# Designing a minibinder against a DUF1844 domain-containing protein

The target is a DUF1844 domain-containing protein from the Bacteroidota/Chlorobiota group.

Target sequence: MSSQSTLNYGNDSPTIPETTMTDSEKHQILFAQLIASLHAGALQQMGKVKNPQTDAVERNLEQAEFTIDMIDMLAEKTKGNITPEEEKLLSTMVRELKLNYVDEKSKDQKPQ

Starting binder sequence: MSEEIEQLERILEAMISYYDFLEKMLKIVEKRGDEEEVEFLRSQIKNFEKMIKYLEKRLRKRIRQ

Predicted structure:
């Protein structure tokens, strides 16, 4: 026969069930947040924007290069596992960061 | 120096595109995340917006030169 169910707290309308984020959604959001932090860090380290903690421009091109390489590595390692929108955003971001890094590096190597 | 202006415009454009993507992520977190997750992402988006505004101001100064 059957055992008795005692839980009947459901009172939902016919809508998509309200659940917590799936692991896939959570990972996508965490990845977006990680990339945003690295992107901001690279710009700060190249001196393009102020450090929000110090309200000052703090240039460190060695660190900027490392940060850009991390973004580039993450873009490569995530190929095929992120959306086409994400892939385009990352490829554009990496390209522009690398171009800015080369330009900033050339300023440090000014002749005479 | 139109080369520097073009470079700032391109980096700004890339930042704005990523800002728009973060806003899409916020929509998901607002529906399905908890309050701490929502507030943390909102603070990250606000910091990103501050950087965009700083770069826009810097770009305007360069254009005037």
């Amino acid at each position: 026969m059957s055992s008795q169910s005692t839980l009947n707290y459901g009172n939902d309308s016919p809508t998509i069930p309200e659940t917590t984020m799936t692991d896939s959604e959570k990972h996508q959001i965490l990845f977006a947040q990680l990339i945003a932090s690295l992107h901001a860090g690279a710009l700060q380290q190249m001196g393009k924007v102020k450090n929000p903690q110090t309200d000052a421009v703090e240039r460190n091109l060695e660190q900027a290069e490392f940060t850009i390489d991390m973004i580039d590595m993450l873009a490569e390692k995530t190929k095929g596992n992120i959306t086409p929108e994400e892939e385009k955003l990352l490829s554009t971001m990496v390209r522009e960061l690398k171009l800015n890094y080369v330009d900033e590096k050339s300023k440090d190597q000014k002749p005479q | 120096m139109s080369e520097e202006i073009e470079q700032l415009e391109r980096i700004l454009e890339a930042m704005i595109s990523y800002y728009d993507f973060l806003e899409k992520m916020l929509k998901i977190v607002e529906k399905r995340g908890d309050e701490e997750e929502v507030e943390f992402l909102r603070s990250q988006i606000k910091n990103f917006e501050k950087m965009i505004k700083y770069l826009e101001k810097r770009l305007r100064k360069r254009i005037r030169q």

All structures and binding outcomes here are computed, and none has been tested by experiment.

## Trial 1

The template is the best binder so far, initially the starting sequence. What is the predicted effect of giving it Tyr18Lys + Phe21Ile + Glu37Val?

Result: Unfavourable; predicted binding suffers. In the binder's first helix, Tyr18 hydrogen-bonds to the backbone of target Ala32 and lies against Ile35, Ala36, Leu89 and Met93, whereas lysine reaches only Ala36 and His39. Phe21 covers target Ala32, Glu85, Glu86 and Leu89, a patch isoleucine merely grazes. In the second helix, Val37 loses a faint contact with target Met21. Thinner packing on this largely nonpolar surface is a plausible cause.

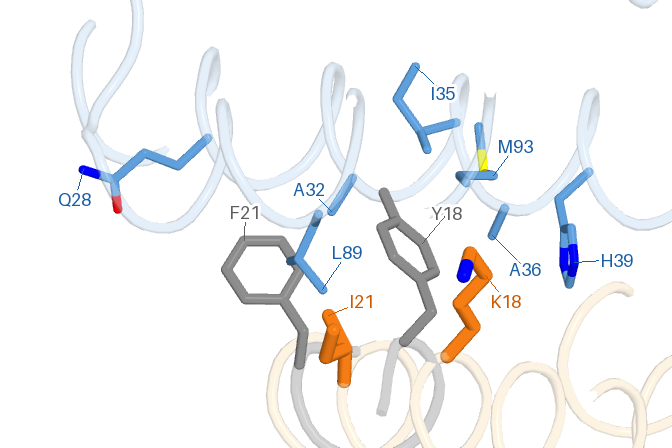
Tyr18Lys and Phe21Ile near target Ala32, Ala36, His39 and Leu89, with old side chains gray, new ones orange and target residues blue. These views use one predicted model apiece and draw its polar contacts as dashes; the discussion ignores those that don't recur across predictions.

## Trial 2

With Ile28Thr + Gln44Val + Arg58Tyr, would the binder be expected to hold the target more firmly?

Result: No, far less firmly. In the template, Ile28 rests on target Ile29, while the second helix hydrogen-bonds through Gln44 to target Gln33 and through Arg58 to the backbone of target Lys48. Valine's side chain cannot hydrogen-bond, and threonine offers less nonpolar surface than isoleucine. The variant has no reliable modelled placement, so the cause stays uncertain.

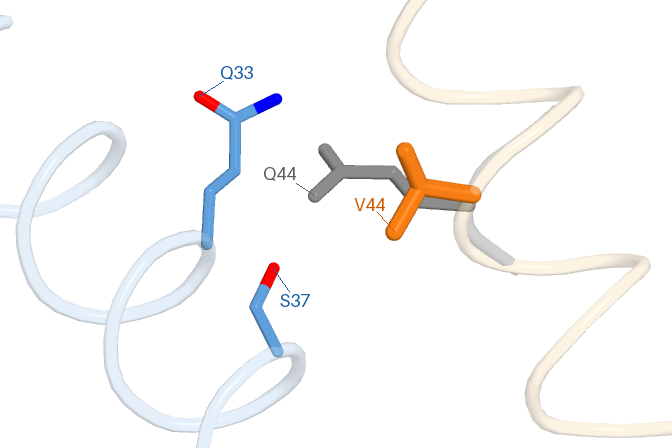
Gln44Val near target Gln33 and Ser37, with the variant superimposed on the template's pose.

## Trial 3

Does Phe21Met + Glu37Lys cost any predicted binding?

Result: Yes, a great deal. Methionine replaces the ring lying on target Ala32 and Leu89 with a flexible chain, and lysine reverses the charge at a position that only brushes the target. The complex cannot be modelled with confidence, and either change could be responsible.

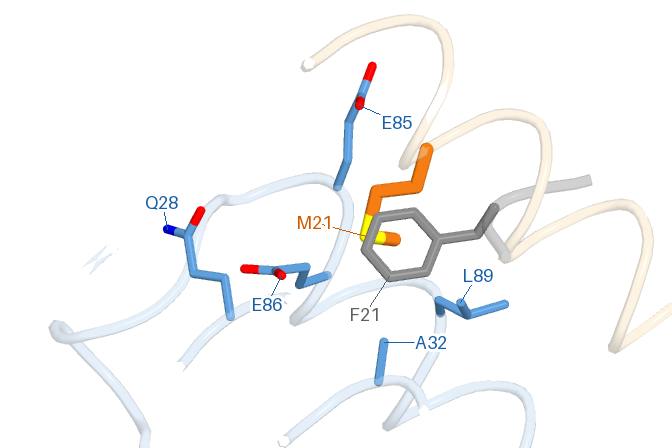
Phe21Met near target Ala32, Glu85, Glu86 and Leu89.

## Trial 4

Characterise the predicted effect of Met25Val + Glu37Asp + Tyr54His.

Result: Strongly unfavourable; predicted binding falls sharply. The template's Met25, in the first helix, reaches target Gln28 and Ile29, and Tyr54, in the second, lies on target loop residues Val49 and Lys50. All three replacements are smaller and may leave gaps, but no trustworthy pose emerges to check this.

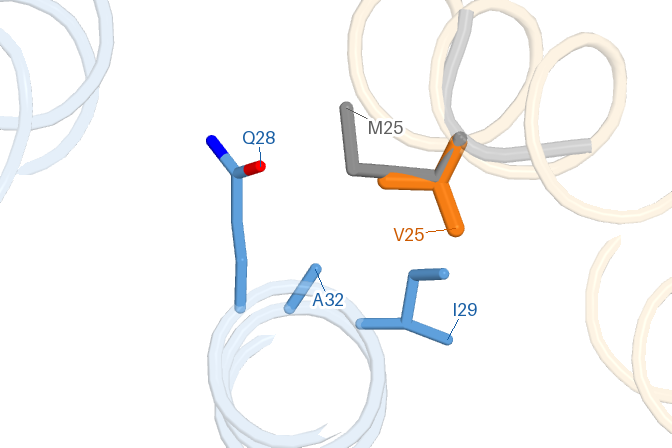
Met25Val near target Gln28, Ile29 and Ala32, with the variant superimposed on the template's pose.

## Trial 5

Had the template carried Phe21Leu + Ile45Val, would its predicted grip be firmer?

Result: No, it would be less firm. Leu21 retains target Leu89 but gives up Ala32, Glu85 and Glu86. Binder position 45 has no lasting target contact before or after. This suggests that being nonpolar is not enough at position 21, although Val45 could affect the binder's own fold.

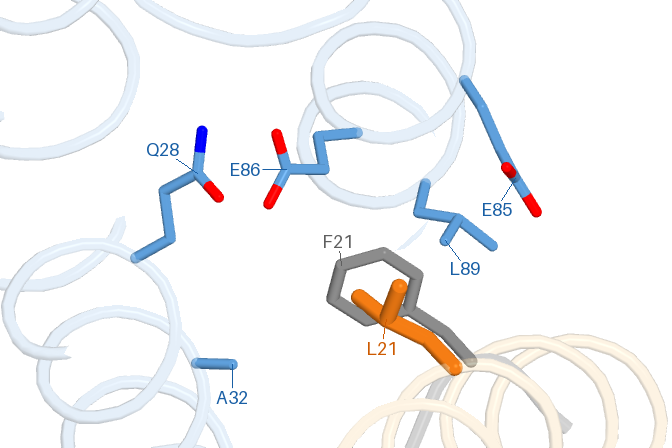
Phe21Leu near target Ala32, Glu85, Glu86 and Leu89.

## Trial 6

Is there a predicted price for Phe21Leu + Arg32Gly + Phe40Arg?

Result: Yes, predicted binding weakens. Leu21 again holds only target Leu89. At the end of the first helix, Gly32 trades arginine's salt bridge to target Glu25 for a backbone hydrogen bond with target Thr19. Binder position 40 skims target Gln33 either way. The recurring loss of the ring at position 21 makes it the leading suspect.

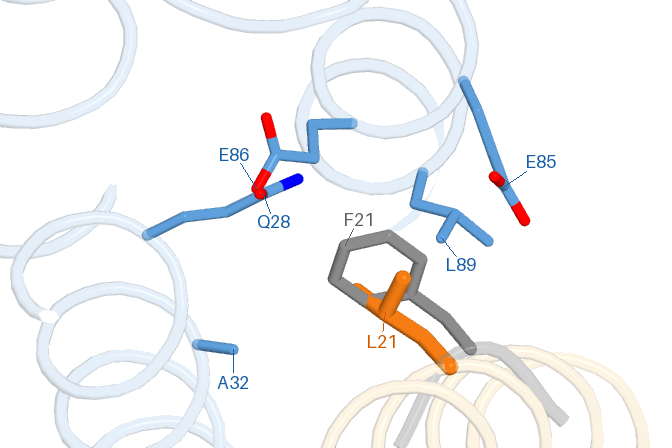
Phe21Leu beside target Gln28, Ala32, Glu85 and Leu89.

## Trial 7

How does Tyr18Val + Arg32Ala affect predicted binding?

Result: Favourably; predicted binding improves. Val18 keeps target Ala36 but sheds tyrosine's hydrogen bond and wider packing. Binder Ala32 still touches target Met21, without the salt bridge. Elsewhere, binder Gln7 gains hydrogen bonds to target Lys48 and Asp103, and binder Met15 meets target His39. Smaller side chains may let the helix settle differently, though the local contacts alone do not explain the gain. Both substitutions enter the template.

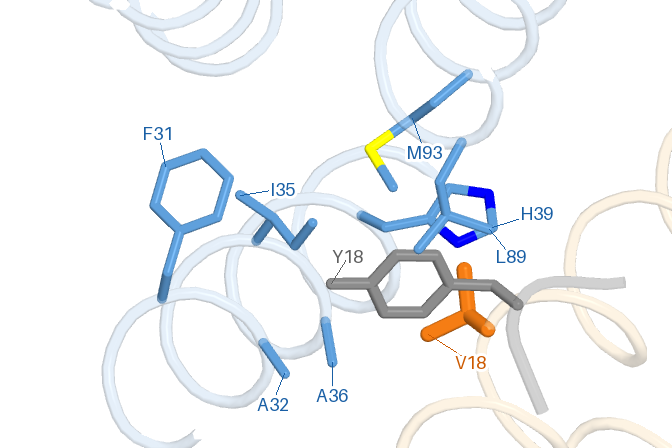
Tyr18Val near target Ala32, Ile35, Ala36, Leu89 and Met93.

## Trial 8

Would Met25Lys + Glu37Leu + Phe48Ser be expected to tighten the new template's hold?

Result: No, it would loosen greatly. Lys25 hydrogen-bonds to target Gln28 and keeps Ile29, but loses methionine's contact with target Ala32. Leu37 exchanges a hydrogen bond to target Gln33 for packing on Ile29. In the second helix, Ser48 leaves target Ala36 and Ala40, which phenylalanine covers. Polar replacements probably suit these small nonpolar patches poorly.

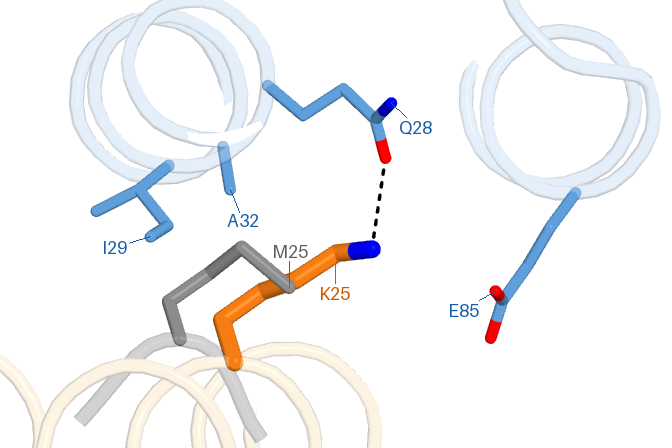
Met25Lys near target Gln28, Ile29, Ala32 and Glu85.

## Trial 9

Does Val18Met + Glu37Tyr sacrifice any predicted binding?

Result: No; predicted binding holds about level. Met18 extends beyond target Ala36 to Ile35 and Leu89. Tyr37 drops the hydrogen bond to target Gln33 and spreads over Met21, Lys26, Ile29 and Leu30. The added packing brings no clear benefit, so the template is unchanged.

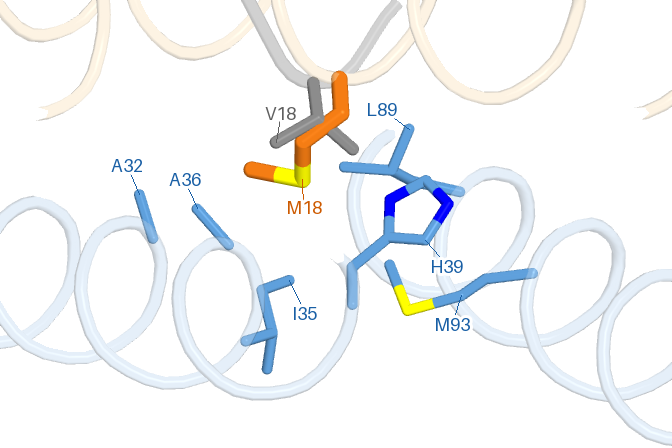
Val18Met near target Ile35, Ala36, His39 and Leu89.

## Trial 10

Describe the predicted effect of Phe21His + Glu37Asp.

Result: Neutral; predicted binding is essentially unaltered. His21 preserves packing on target Ala32, Glu85 and Leu89, loses Glu86 and adds a hydrogen bond to Glu85. The shorter Asp37 loses its bond to target Gln33. Histidine's tolerance, set against the isoleucine, methionine and leucine variants, suggests that position 21 needs a flat ring. Neither change is kept.

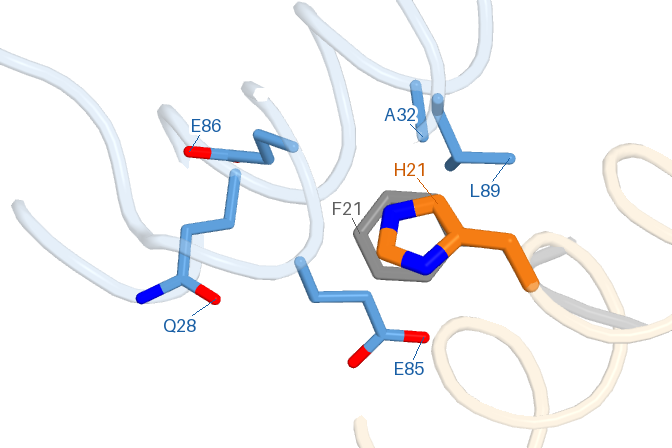
Phe21His near target Ala32, Glu85, Glu86 and Leu89.

## Trial 11

Given Gly33Asn + Glu37Phe + Tyr54Pro, would the modelled binder hold on more firmly?

Result: No, much less firmly. Position 33, in the binder's connecting loop, stays clear of the target. Phe37 swaps the hydrogen bond to target Gln33 for packing on Met21 and Leu30. Pro54 loses tyrosine's contacts with target Val49 and Lys50. Since another aromatic residue is tolerated at 37, the likelier causes are proline disrupting the helix or the loop losing glycine's flexibility.

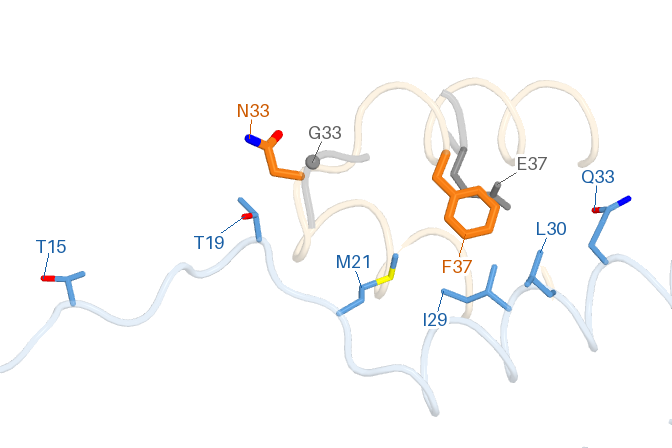
Glu37Phe and Gly33Asn near target Met21, Ile29, Leu30 and Gln33.

## Trial 12

Does Arg10His + Leu22Gln + Arg58Gln carry a predicted cost?

Result: Yes, a large one. Early in the first helix, His10 still touches target Glu96 but lacks arginine's salt bridge. Gln22 keeps target Ala36, loses leucine's packing on target Ala32 and hydrogen-bonds to Gln33, while binder Glu37 and Gln44 lose contacts with that same residue. Gln58 no longer bonds to the backbone of target Lys48. The ends and middle of the interface change together, so blame cannot be apportioned.

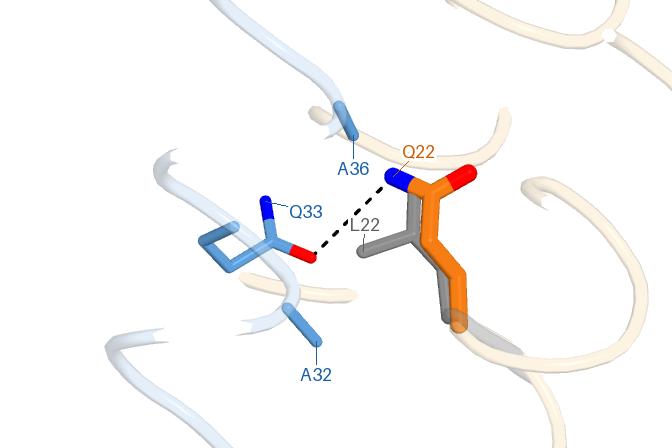
Leu22Gln near target Ala32, Gln33 and Ala36.

## Trial 13

What does Phe21Arg + Met25Ser + Gln44Ser do to predicted binding?

Result: The effect is strongly unfavourable; predicted binding drops steeply. Arg21 leaves the ring's patch and only grazes target Gln28. Ser25 loses target Gln28, Ile29 and Ala32, and Ser44 loses glutamine's hydrogen bonds to target Gln33. Serine is probably too short to bridge either gap.

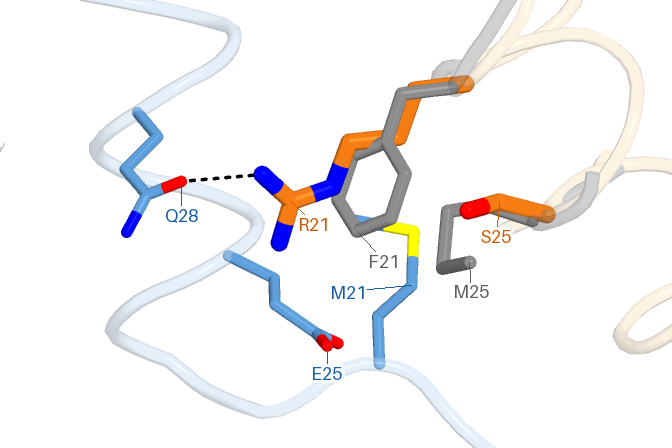
Phe21Arg and Met25Ser near target Met21, Glu25 and Gln28, with the template superimposed on the variant's pose.

## Trial 14

Would Lys24Arg + Phe40Asn make the predicted hold firmer?

Result: No, about as firm as before. Arg24, in the first helix, preserves lysine's salt bridge to target Glu85, as its positive charge would suggest. Asn40 only brushes target Gln33, where phenylalanine rests, so that packing appears dispensable. The template stays.

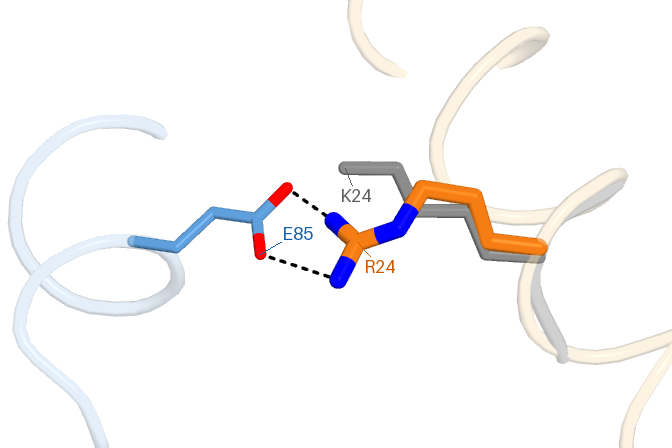
Lys24Arg beside target Glu85.

## Trial 15

Is any predicted binding lost with Val29Ala + Asn47Glu + Phe48Tyr?

Result: No, predicted binding is gained. Tyr48 keeps the ring on target Ala36 and Ala40 while adding hydrogen bonds to the Ala36 backbone and His39. Glu47 retains contact with target Pro52 and bonds to Gln53. Ala29 touches target Ile29 more lightly than valine, while binder Leu41 now packs there. Adding polar bonds while preserving the ring's packing plausibly explains the gain, though no substitution is tested alone. All three enter the template.

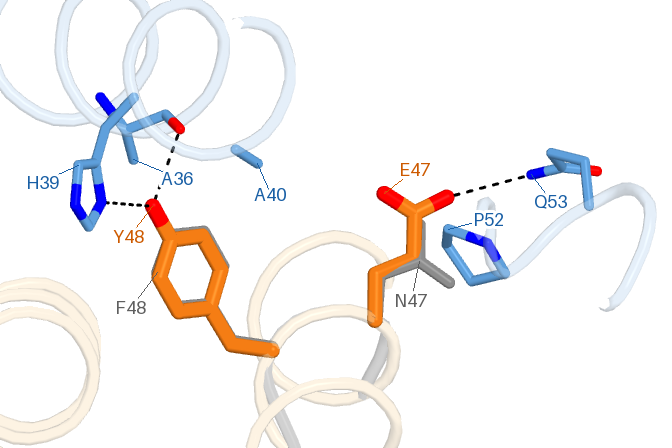
Phe48Tyr and Asn47Glu near target Ala36, His39, Ala40, Pro52 and Gln53.

## Trial 16

Characterise how Gln7Met + Ile11Val + Leu41Ala affects predicted binding.

Result: Neutral; predicted binding hardly moves. Met7 packs against target Asn100 and Asp103 but lacks glutamine's hydrogen bonds to them and to Lys48. Val11 keeps target Leu43 while losing Lys48 and Asn100. Ala41 loses target Ile29 and scarcely reaches Gln33. The contacts do not explain why these losses are tolerated. The template is retained.

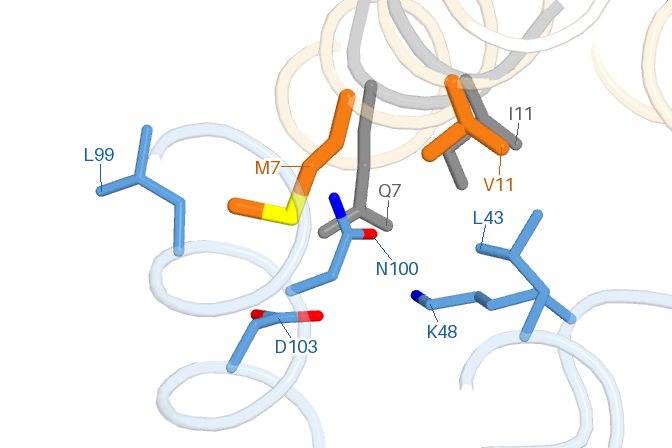
Gln7Met and Ile11Val near target Leu43, Lys48, Asn100 and Asp103.

## Trial 17

Had the template carried Phe40Tyr + Gln44His, would a firmer hold be predicted?

Result: No, roughly the same hold. Tyr40 makes only glancing contact with target Gln33. His44 still packs on that residue but loses glutamine's bond to its backbone, and binder Glu47 loses its bond to target Gln53. Alongside the valine and serine variants, this hints that reach matters more than hydrogen bonding at position 44. Neither substitution is kept.

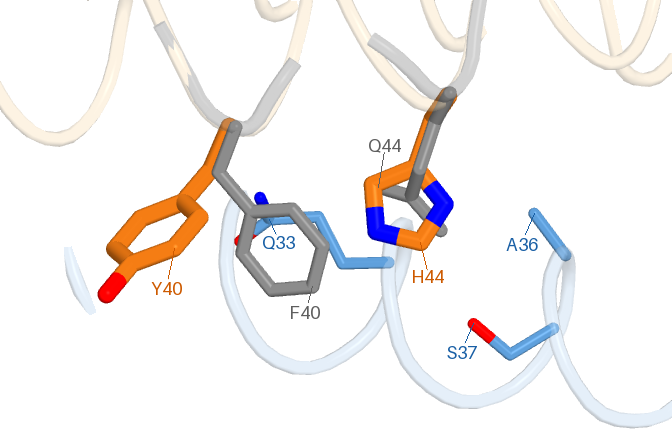
Gln44His and Phe40Tyr near target Gln33, Ala36 and Ser37.

## What the target wants from a binder

The best design comes from Trial 15 and carries Tyr18Val + Val29Ala + Arg32Ala + Asn47Glu + Phe48Tyr. It is predicted to bind better than the starting design, with a confidently modelled interface.

Final binder sequence: MSEEIEQLERILEAMISVYDFLEKMLKIAEKAGDEEEVEFLRSQIKEYEKMIKYLEKRLRKRIRQ

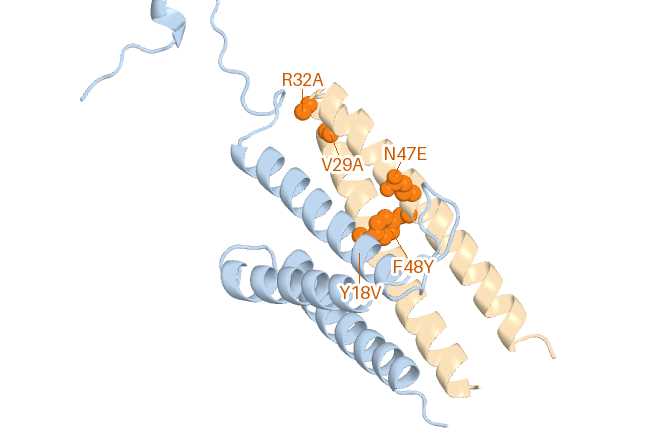
The final complex, with the target pale blue, the binder pale orange and side chains that differ from the start as orange spheres.

The predictions favour covering the target's Ala32, Ala36 and Ala40 surface from both binder helices. On the first, they favour a ring at 21 against target Leu89, with Leu22 and Met25 packing beside it. Valine or methionine suffices at 18. On the second, they favour Tyr48, which combines packing with hydrogen bonds, glutamine or histidine at 44 against target Gln33, and Tyr54 on the target's Val49 and Lys50.

Around this core, the favoured designs pair binder Arg10 with target Glu96, a positive residue at 24 with target Glu85, and Arg58 with the backbone of target Lys48. Binder positions 7, 11, 37, 40 and 41 tolerate some change.

The predictions disfavour losing the ring at 21, shortening or charging Met25, placing valine or serine at 44 or serine at 48, and putting proline in the second helix. Every substitution was tried in combination, so these preferences remain inferences, best supported where they recur, as at positions 21 and 25.